# Reshaping a minibinder against a sigma-70 domain

Our target was an RNA polymerase sigma-70 region 2 domain-containing protein from Lachnospiraceae: MEDQKIIALYFQRAETAITESKNKYSRLLLSISYGILKIMADAEECENDTYLKTWNAIPPKQPENLQAFLSKIVRNLSLDRYDSLHAEKRGGGEVPVVLEELSEVLPDKGAIPGESN

We began with this 88-residue minibinder: DEEEKNFIRSLGRMKQRFKSFYKELKKALEKDAEKAKDLFRFISVLFQIRLDRLSKRVEKNDELKKIFENARKAYNKEIKELKKLVEN

Modelled complex:
Amino acid sequence: MEDQKIIALYFQRAETAITESKNKYSRLLLSISYGILKIMADAEECENDTYLKTWNAIPPKQPENLQAFLSKIVRNLSLDRYDSLHAEKRGGGEVPVVLEELSEVLPDKGAIPGESN
Amino acid sequence: DEEEKNFIRSLGRMKQRFKSFYKELKKALEKDAEKAKDLFRFISVLFQIRLDRLSKRVEKNDELKKIFENARKAYNKEIKELKKLVEN
């Protein structure tokens, strides 16, 4: 799909704007992010956040070059995440996600039992 | 082994992201129902993208596939609950 048609979908608030952006640019965006982060799960989240930022920016922005627009966002998000991961690694290390936590995915209406309530 | 680690990380990140979006959506509903509906449309697409990626990643691993299917059911249920909040 042509970039101008994808941008028009963002202006229409059509969900297909996101899926068309992914179909056309996902490999490029993942390549940029994985090149920085070296962790595919984190690269995938940066790509998803790129679509969120684009959804919030268009409208009113009208990028002349959609590829460059998306690439700049994903690169900046990846660099921010890289800094966070390396600060966290020095400060406390990786927080494990265990299978038991996933098996308890039944909803408790918002927060998992813990601190913030 | 590395594939398993990435799968577990992706599920954990999806769970944390859902909690964050849930709070943002509820907050948006209090202030601007049109923005809340707009955000929900986006959330729905992003979770489907995450689920599709995980599905492909576990396609040939029966053990992880079972874990994924349980997670998929839970998140689909949560998305339906969010839809009720937005439409009411």
């Amino acid at each position: 799909m042509e970039d101008q048609k994808i941008i028009a979908l963002y202006f229409q608030r059509a969900e297909t704007a996101i899926t068309e952006s992914k179909n056309k640019y996902s490999r490029l965006l993942l390549s940029i992010s994985y090149g920085i982060l070296k962790i595919m799960a984190d690269a995938e989240e940066c790509e998803n956040d790129t679509y969120l930022k684009t959804w919030n920016a268009i409208p009113p922005k009208q990028p002349e070059n959609l590829q460059a627009f998306l690439s700049k966002i994903v690169r900046n998000l990846s660099l921010d995440r890289y800094d966070s991961l390396h600060a966290e690694k020095r400060g406390g290390g990786e927080v494990p996600v265990v299978l038991e936590e996933l098996s308890e995915v039944l909803p408790d209406k918002g927060a998992i039992p813990g601190e913030s309530n | 082994d590395e594939e398993e680690k990435n799968f577990i990380r992706s599920l954990g990140r999806m769970k944390q992201r859902f909690k964050s979006f849930y709070k943002e959506l509820k907050k948006a509903l209090e202030k601007d129902a049109e923005k809340a509906k707009d955000l929900f449309r986006f959330i729905s697409v992003l979770f489907q993208i995450r689920l599709d990626r995980l599905s492909k990643r576990v396609e040939k691993n029966d053990e992880l596939k079972k874990i994924f299917e349980n997670a998929r059911k839970a998140y689909n249920k949560e998305i339906k609950e969010l839809k009720k909040l937005v439409e009411n």

First, the site. On binder helix 2, F42 lay against target I18, Y51, L52 and W55, while D38 engaged target R13 and W55. Arginines on binder helices 1 and 2 faced the target's acidic D42, E44, E45 and D49.

All structures and outcomes here were computed, not measured, so real binding may differ. Each variant was made from the running best, initially the starting design, and compared with it.

## 1. K19->L and R50->E

Binder K19, on helix 1, had no stable partner; R50, on helix 2, paired with target E45 and touched N48. Predicted binding was about unchanged, so neither substitution was kept. E50 hydrogen-bonded to target N48, while binder R13 picked up E45, perhaps compensating for the lost salt bridge.

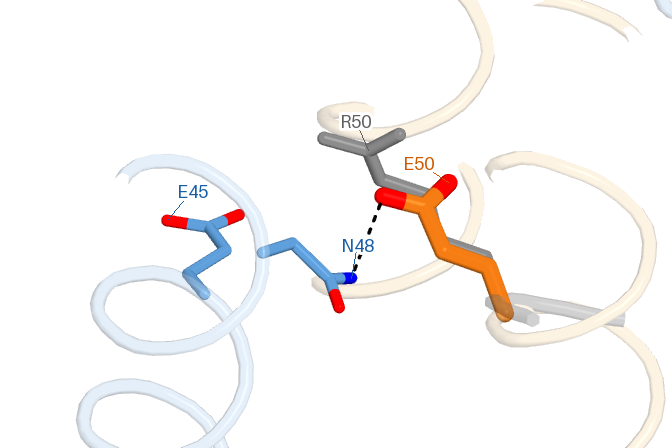
R50->E beside target E45 and N48, with the old side chain gray, the new orange and target residues blue. Here and below, any dashes link polar atoms that lie close in one sampled model; some don't hold up in repeat predictions, and the text doesn't count them.

## 2. D38->W and E78->F

Binder D38 formed a salt bridge with target R13 and a hydrogen bond with W55; E78, on helix 3, had no lasting contact. The prediction came out level. W38 rested against target R13 and F78 grazed L106. New contacts elsewhere may have offset the lost polar bonds.

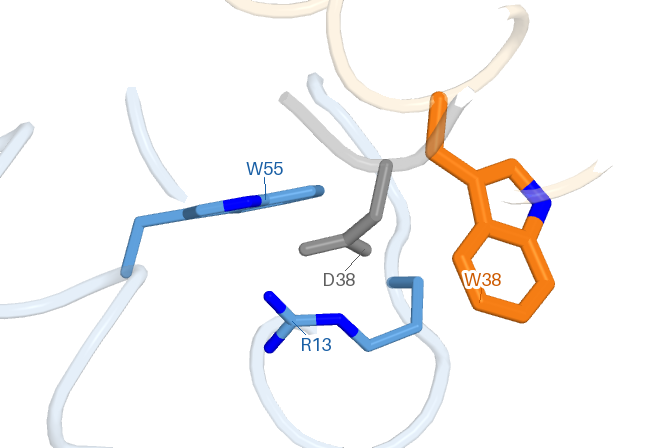
D38->W with target R13 and W55.

## 3. K5->R

On binder helix 1, K5 made no consistent target contact. The predicted effect was neutral. Arginine kept the charge and likewise found no partner.

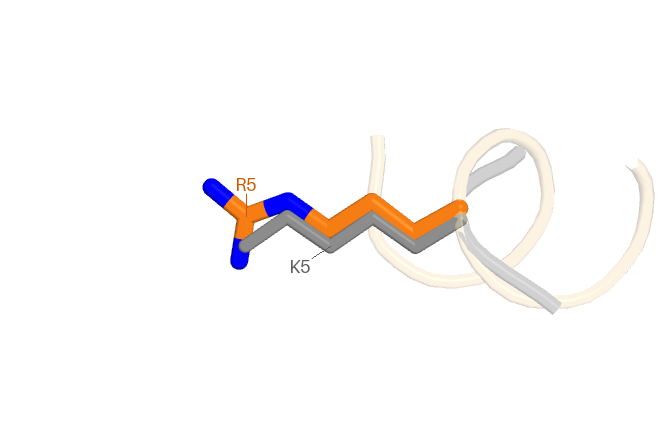
K5->R, with the old binder overlaid on the new pose and no target residue near enough to draw.

## 4. K77->R and E78->A

Neither of these binder helix 3 residues had engaged the target steadily. The variant came out behind in the prediction. R77 paired with target E101, and A78 brushed V98 and L102. Those contacts did not explain the loss, but notice that an extra salt bridge guaranteed nothing.

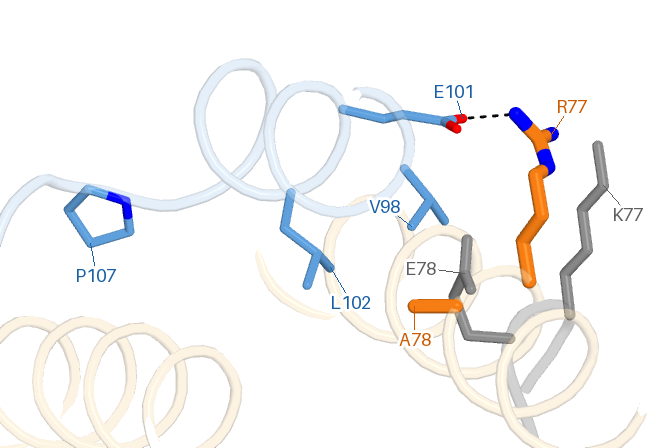
K77->R and E78->A with target V98, E101, L102 and P107.

## 5. I8->Y and V45->F

Binder I8, on helix 1, touched target V97; V45, on helix 2, touched E15 and I18. Predicted binding held steady, leaving the starting design in place. Y8 lost its contact, while F45 kept both partners, suggesting room for a ring there.

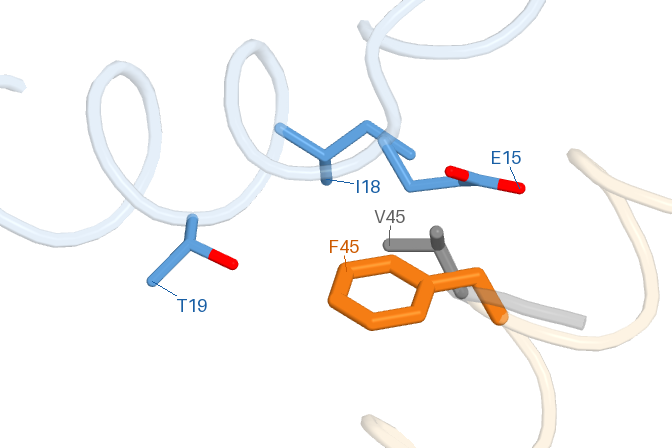
V45->F with target E15, I18 and T19.

## 6. R9->I

Binder R9, on helix 1, only skimmed target I39 and A41. The predicted effect was positive, and this became the running best. I9 merely brushed A41, but the binder resettled and its D38 gained a backbone hydrogen bond to target W55. The benefit may therefore have been indirect.

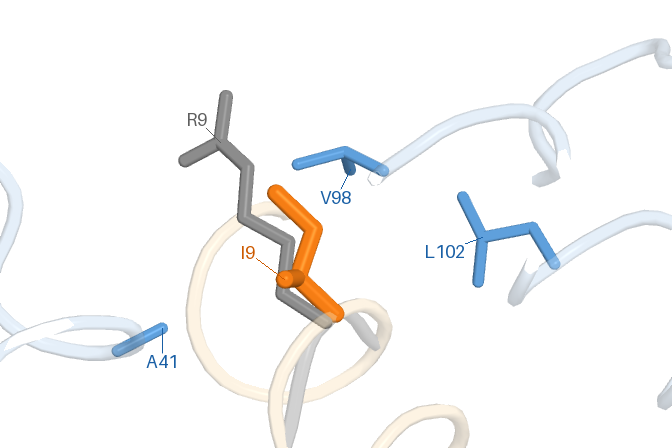
R9->I near target A41, V98 and L102, with the old binder overlaid on the new pose.

## 7. R53->E

On binder helix 2, R53 bonded with target S26 and E47 but sat near the positively charged K22. Reversing its charge made predicted binding weaker. E53 paired with K22, yet lost the other bonds, and nearby target E44 and E47 probably disfavored another acid.

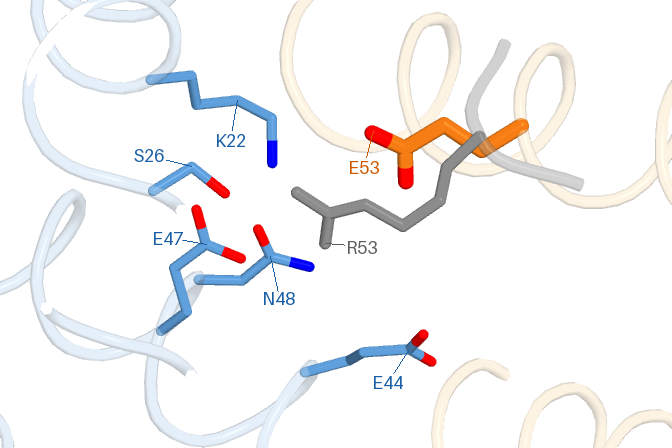
R53->E among target K22, S26, E44, E47 and N48.

## 8. F21->L and I49->L

Binder F21, on helix 1, leaned on target L52; I49, on helix 2, on K22. This pair came out ahead in the prediction and was carried forward. L21 only grazed L52, L49 kept K22, and binder S10 gained a hydrogen bond to target E44. The helices may have seated better, though neither substitution could be credited alone.

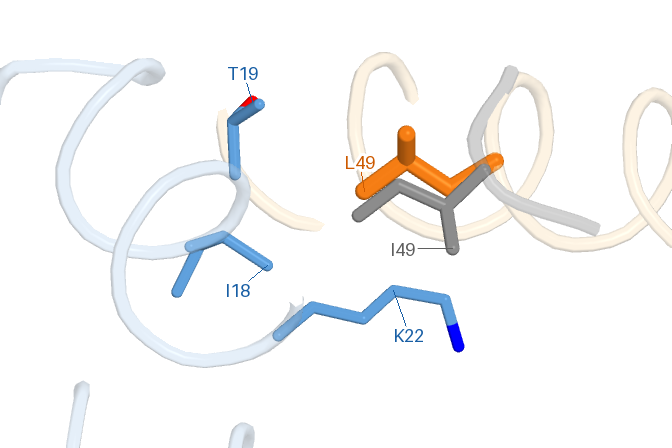
I49->L with target I18, T19 and K22.

## 9. L21->F and D38->E

Binder L21 lightly touched target L52, while D38 held R13 and W55. Predicted binding was much weaker. F21 found no stable contact; E38 kept the salt bridge but lost the hydrogen bonds to W55. Glutamate's extra carbon may have spoiled that geometry, although the restored phenylalanine could also have contributed.

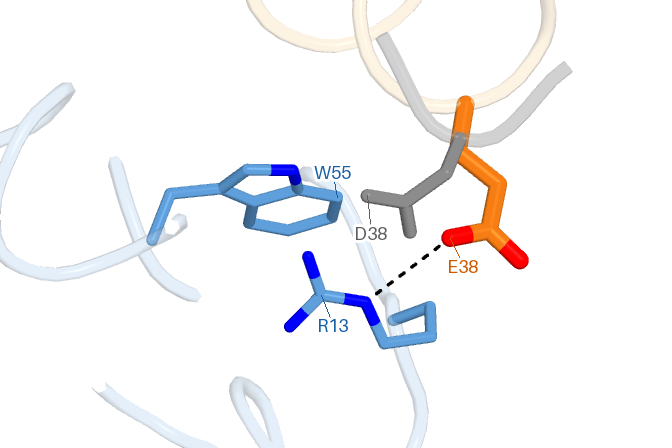
D38->E with target R13 and W55.

## 10. I9->W and D38->M

Binder I9 brushed target A41, and D38 bonded to R13 and W55. The predicted effect was strongly negative. The binder could not be placed reliably, so we had no new contacts to interpret. Added bulk at 9 and lost polar bonds at 38 were both possible causes.

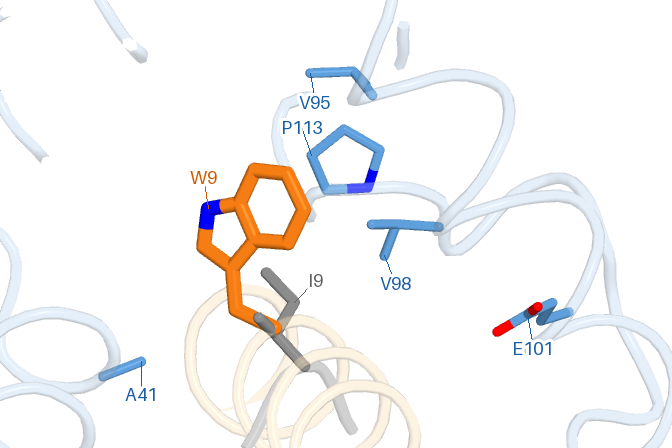
I9->W with target A41, V95, V98, E101 and P113.

## 11. I9->K and L39->V

Binder I9 and helix 2's L39 made glancing contacts with target A41 and L52, respectively. The variant fell far behind in the prediction. Neither replacement held a contact, and hydrogen bonds to target E44 and S26 disappeared. Even peripheral residues, it seemed, could influence how the binder sat.

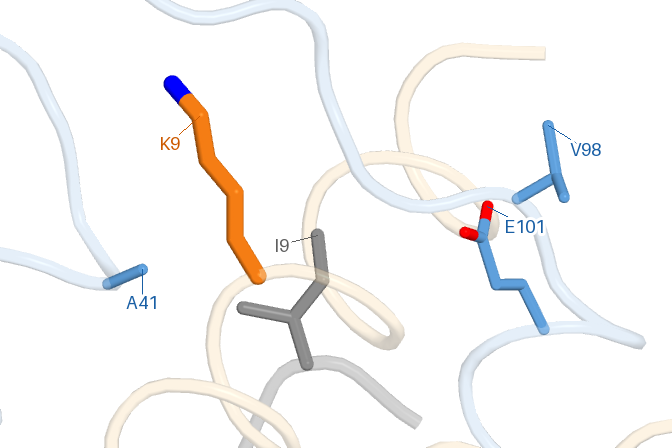
I9->K with target A41, V98 and E101.

## 12. K5->R and R53->N

Binder K5 was unengaged; R53 now bonded with target S26, E44 and E47, still beside K22. Predicted binding was stronger, and both substitutions joined the running best. Neither new residue had a steady partner, but binder I8 reached target V105. Since K5->R alone had been neutral earlier, N53 was the likelier contributor, perhaps by avoiding repulsion in this mixed-charge patch.

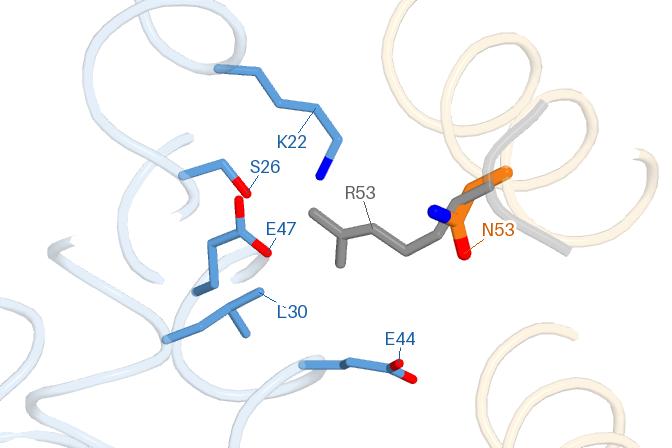
R53->N among target K22, S26, L30, E44 and E47.

## 13. I8->F and I9->R

Binder I8 and I9 now rested on target V105 and A41. Replacing both had a large negative predicted effect. R9 paired with target D42, but F8 lost V105, and binder D38 lost its backbone bond to target W55. The rearrangement apparently cost more than the new salt bridges returned.

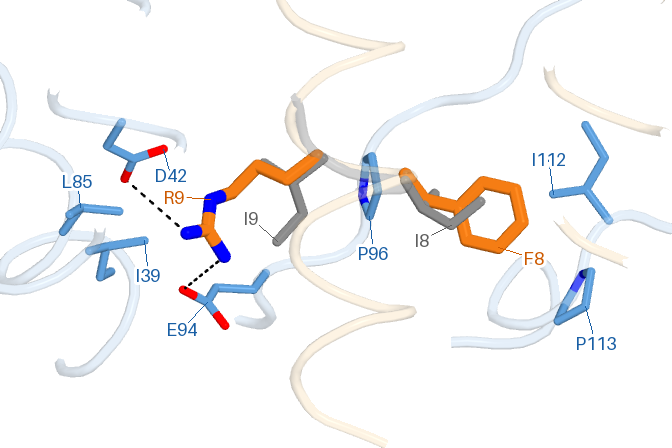
I8->F and I9->R with target I39, D42, L85, E94, P96, I112 and P113, the old binder overlaid on the new pose.

## 14. I9->R and R13->H

Binder I9 touched target A41. The binder's own R13, on helix 1, paired with target D42 and touched E45, near the like-charged R81. The prediction was essentially a tie, and the running best stayed. R9 took over the D42 salt bridge and H13 hydrogen-bonded to the same acid, so the two plausibly shared the old arginine's job.

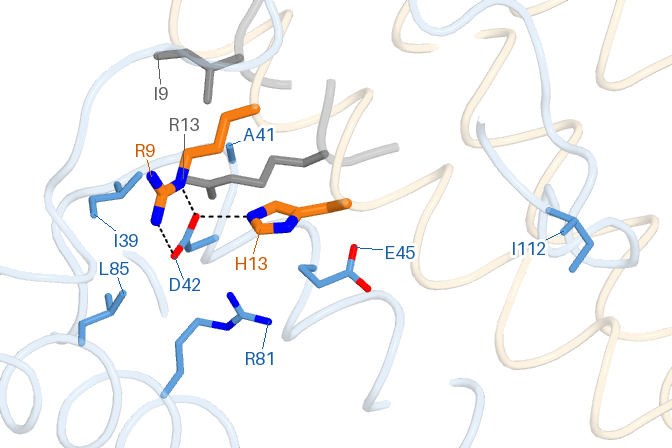
I9->R and R13->H with target I39, A41, D42, E45, R81, L85 and I112.

## 15. L21->A and R41->N

Binder L21 grazed target L52; R41, on helix 2, grazed target R13, E15 and W55. Predicted binding became far weaker. N41 settled against E15, A21 lost contact, and binder I8 and L11 left target V105. Shortening one or both side chains may have removed support for the pose.

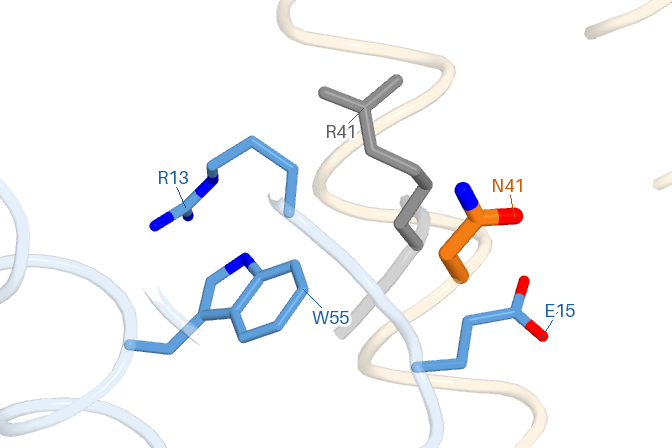
R41->N with target R13, E15 and W55.

## 16. R13->D and F42->Y

Binder R13 paired with target D42, and F42 contacted I18, Y51, L52 and W55. In the prediction, this variant came out far behind. D13 put like charge beside D42, while Y42 hydrogen-bonded to L52's backbone but lost Y51. Repulsion, a hydroxyl in a hydrophobic patch, or both could have been responsible.

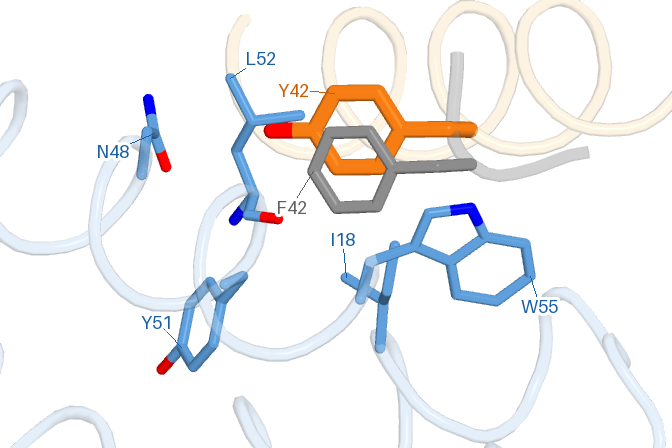
F42->Y with target I18, N48, Y51, L52 and W55.

## 17. R13->N and R50->T

These binder arginines formed salt bridges with target D42 and E45, respectively. The predicted effect was sharply negative. N13 lay against E45 and T50 skimmed N48, with both bridges gone. Losing two positive charges together was probably too costly against this acidic surface.

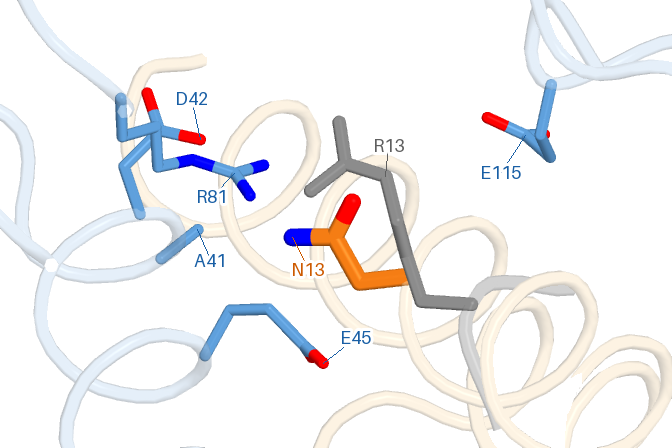
R13->N with target A41, D42, E45, R81 and E115.

## 18. R13->H

Here binder R13, which bridged to target D42 near R81, was changed alone. Predicted binding stayed about the same, and the substitution was not kept. H13 touched target A41 and E45 and hydrogen-bonded to R81, so relief from repulsion may have balanced the lost bridge.

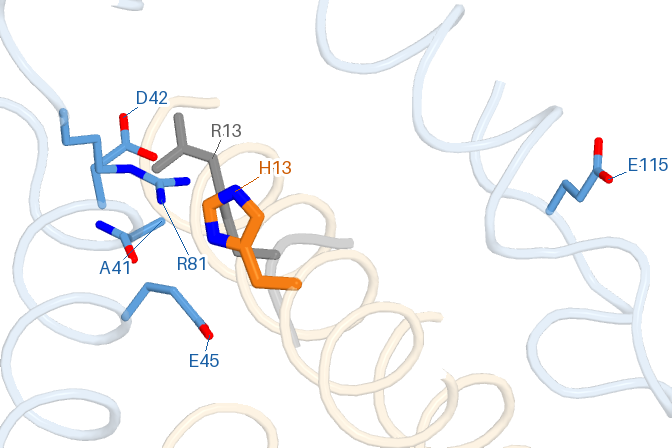
R13->H with target A41, D42, E45, R81 and E115.

## What the target wanted

The overall best was variant 12, carrying K5->R, R9->I, F21->L, I49->L and R53->N: DEEERNFIISLGRMKQRFKSLYKELKKALEKDAEKAKDLFRFISVLFQLRLDNLSKRVEKNDELKKIFENARKAYNKEIKELKKLVEN

It came out far ahead of the start in the prediction, with a confidently modelled interface.

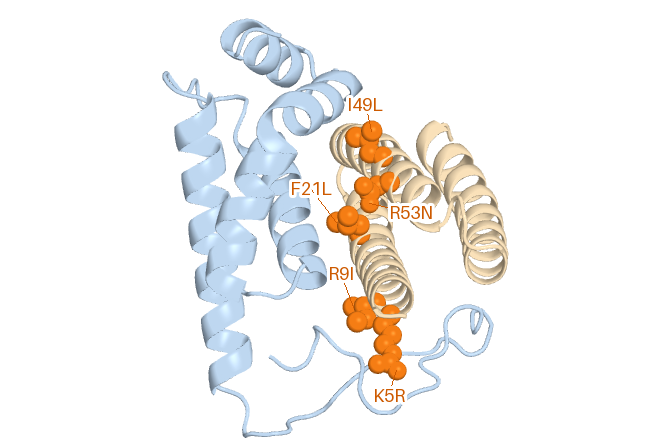
The final complex, with the target pale blue, the binder pale orange and substituted side chains as orange spheres.

So what did the predictions favor? On binder helix 2, they favored a hydrophobic face: F42 against target I18, Y51, L52 and W55, flanked by V45, L46 and L49. Beside it, the short acid D38 bonded to target R13 and W55, although tryptophan was tolerated there in one early pair.

Binder R13, R17, R50 and R57 supplied positive charge to the target's acidic stretch, with histidine an acceptable alternative at 13. Along helix 1, the favored design placed aliphatic I8 and L11 against target V105, I9 against A41, and S10 within hydrogen-bonding reach of E44. At binder position 53, facing mixed charges, it carried neutral asparagine.

The predictions argued against an acid at binder position 53. More tentatively, because the substitutions came in pairs, they disfavored an acid at 13, removing the charges at 13 and 50 together, glutamate or methionine at 38, tyrosine at 42, and tryptophan or lysine at 9. Above all, they gave no reason to chase an extra salt bridge at the expense of the overall fit.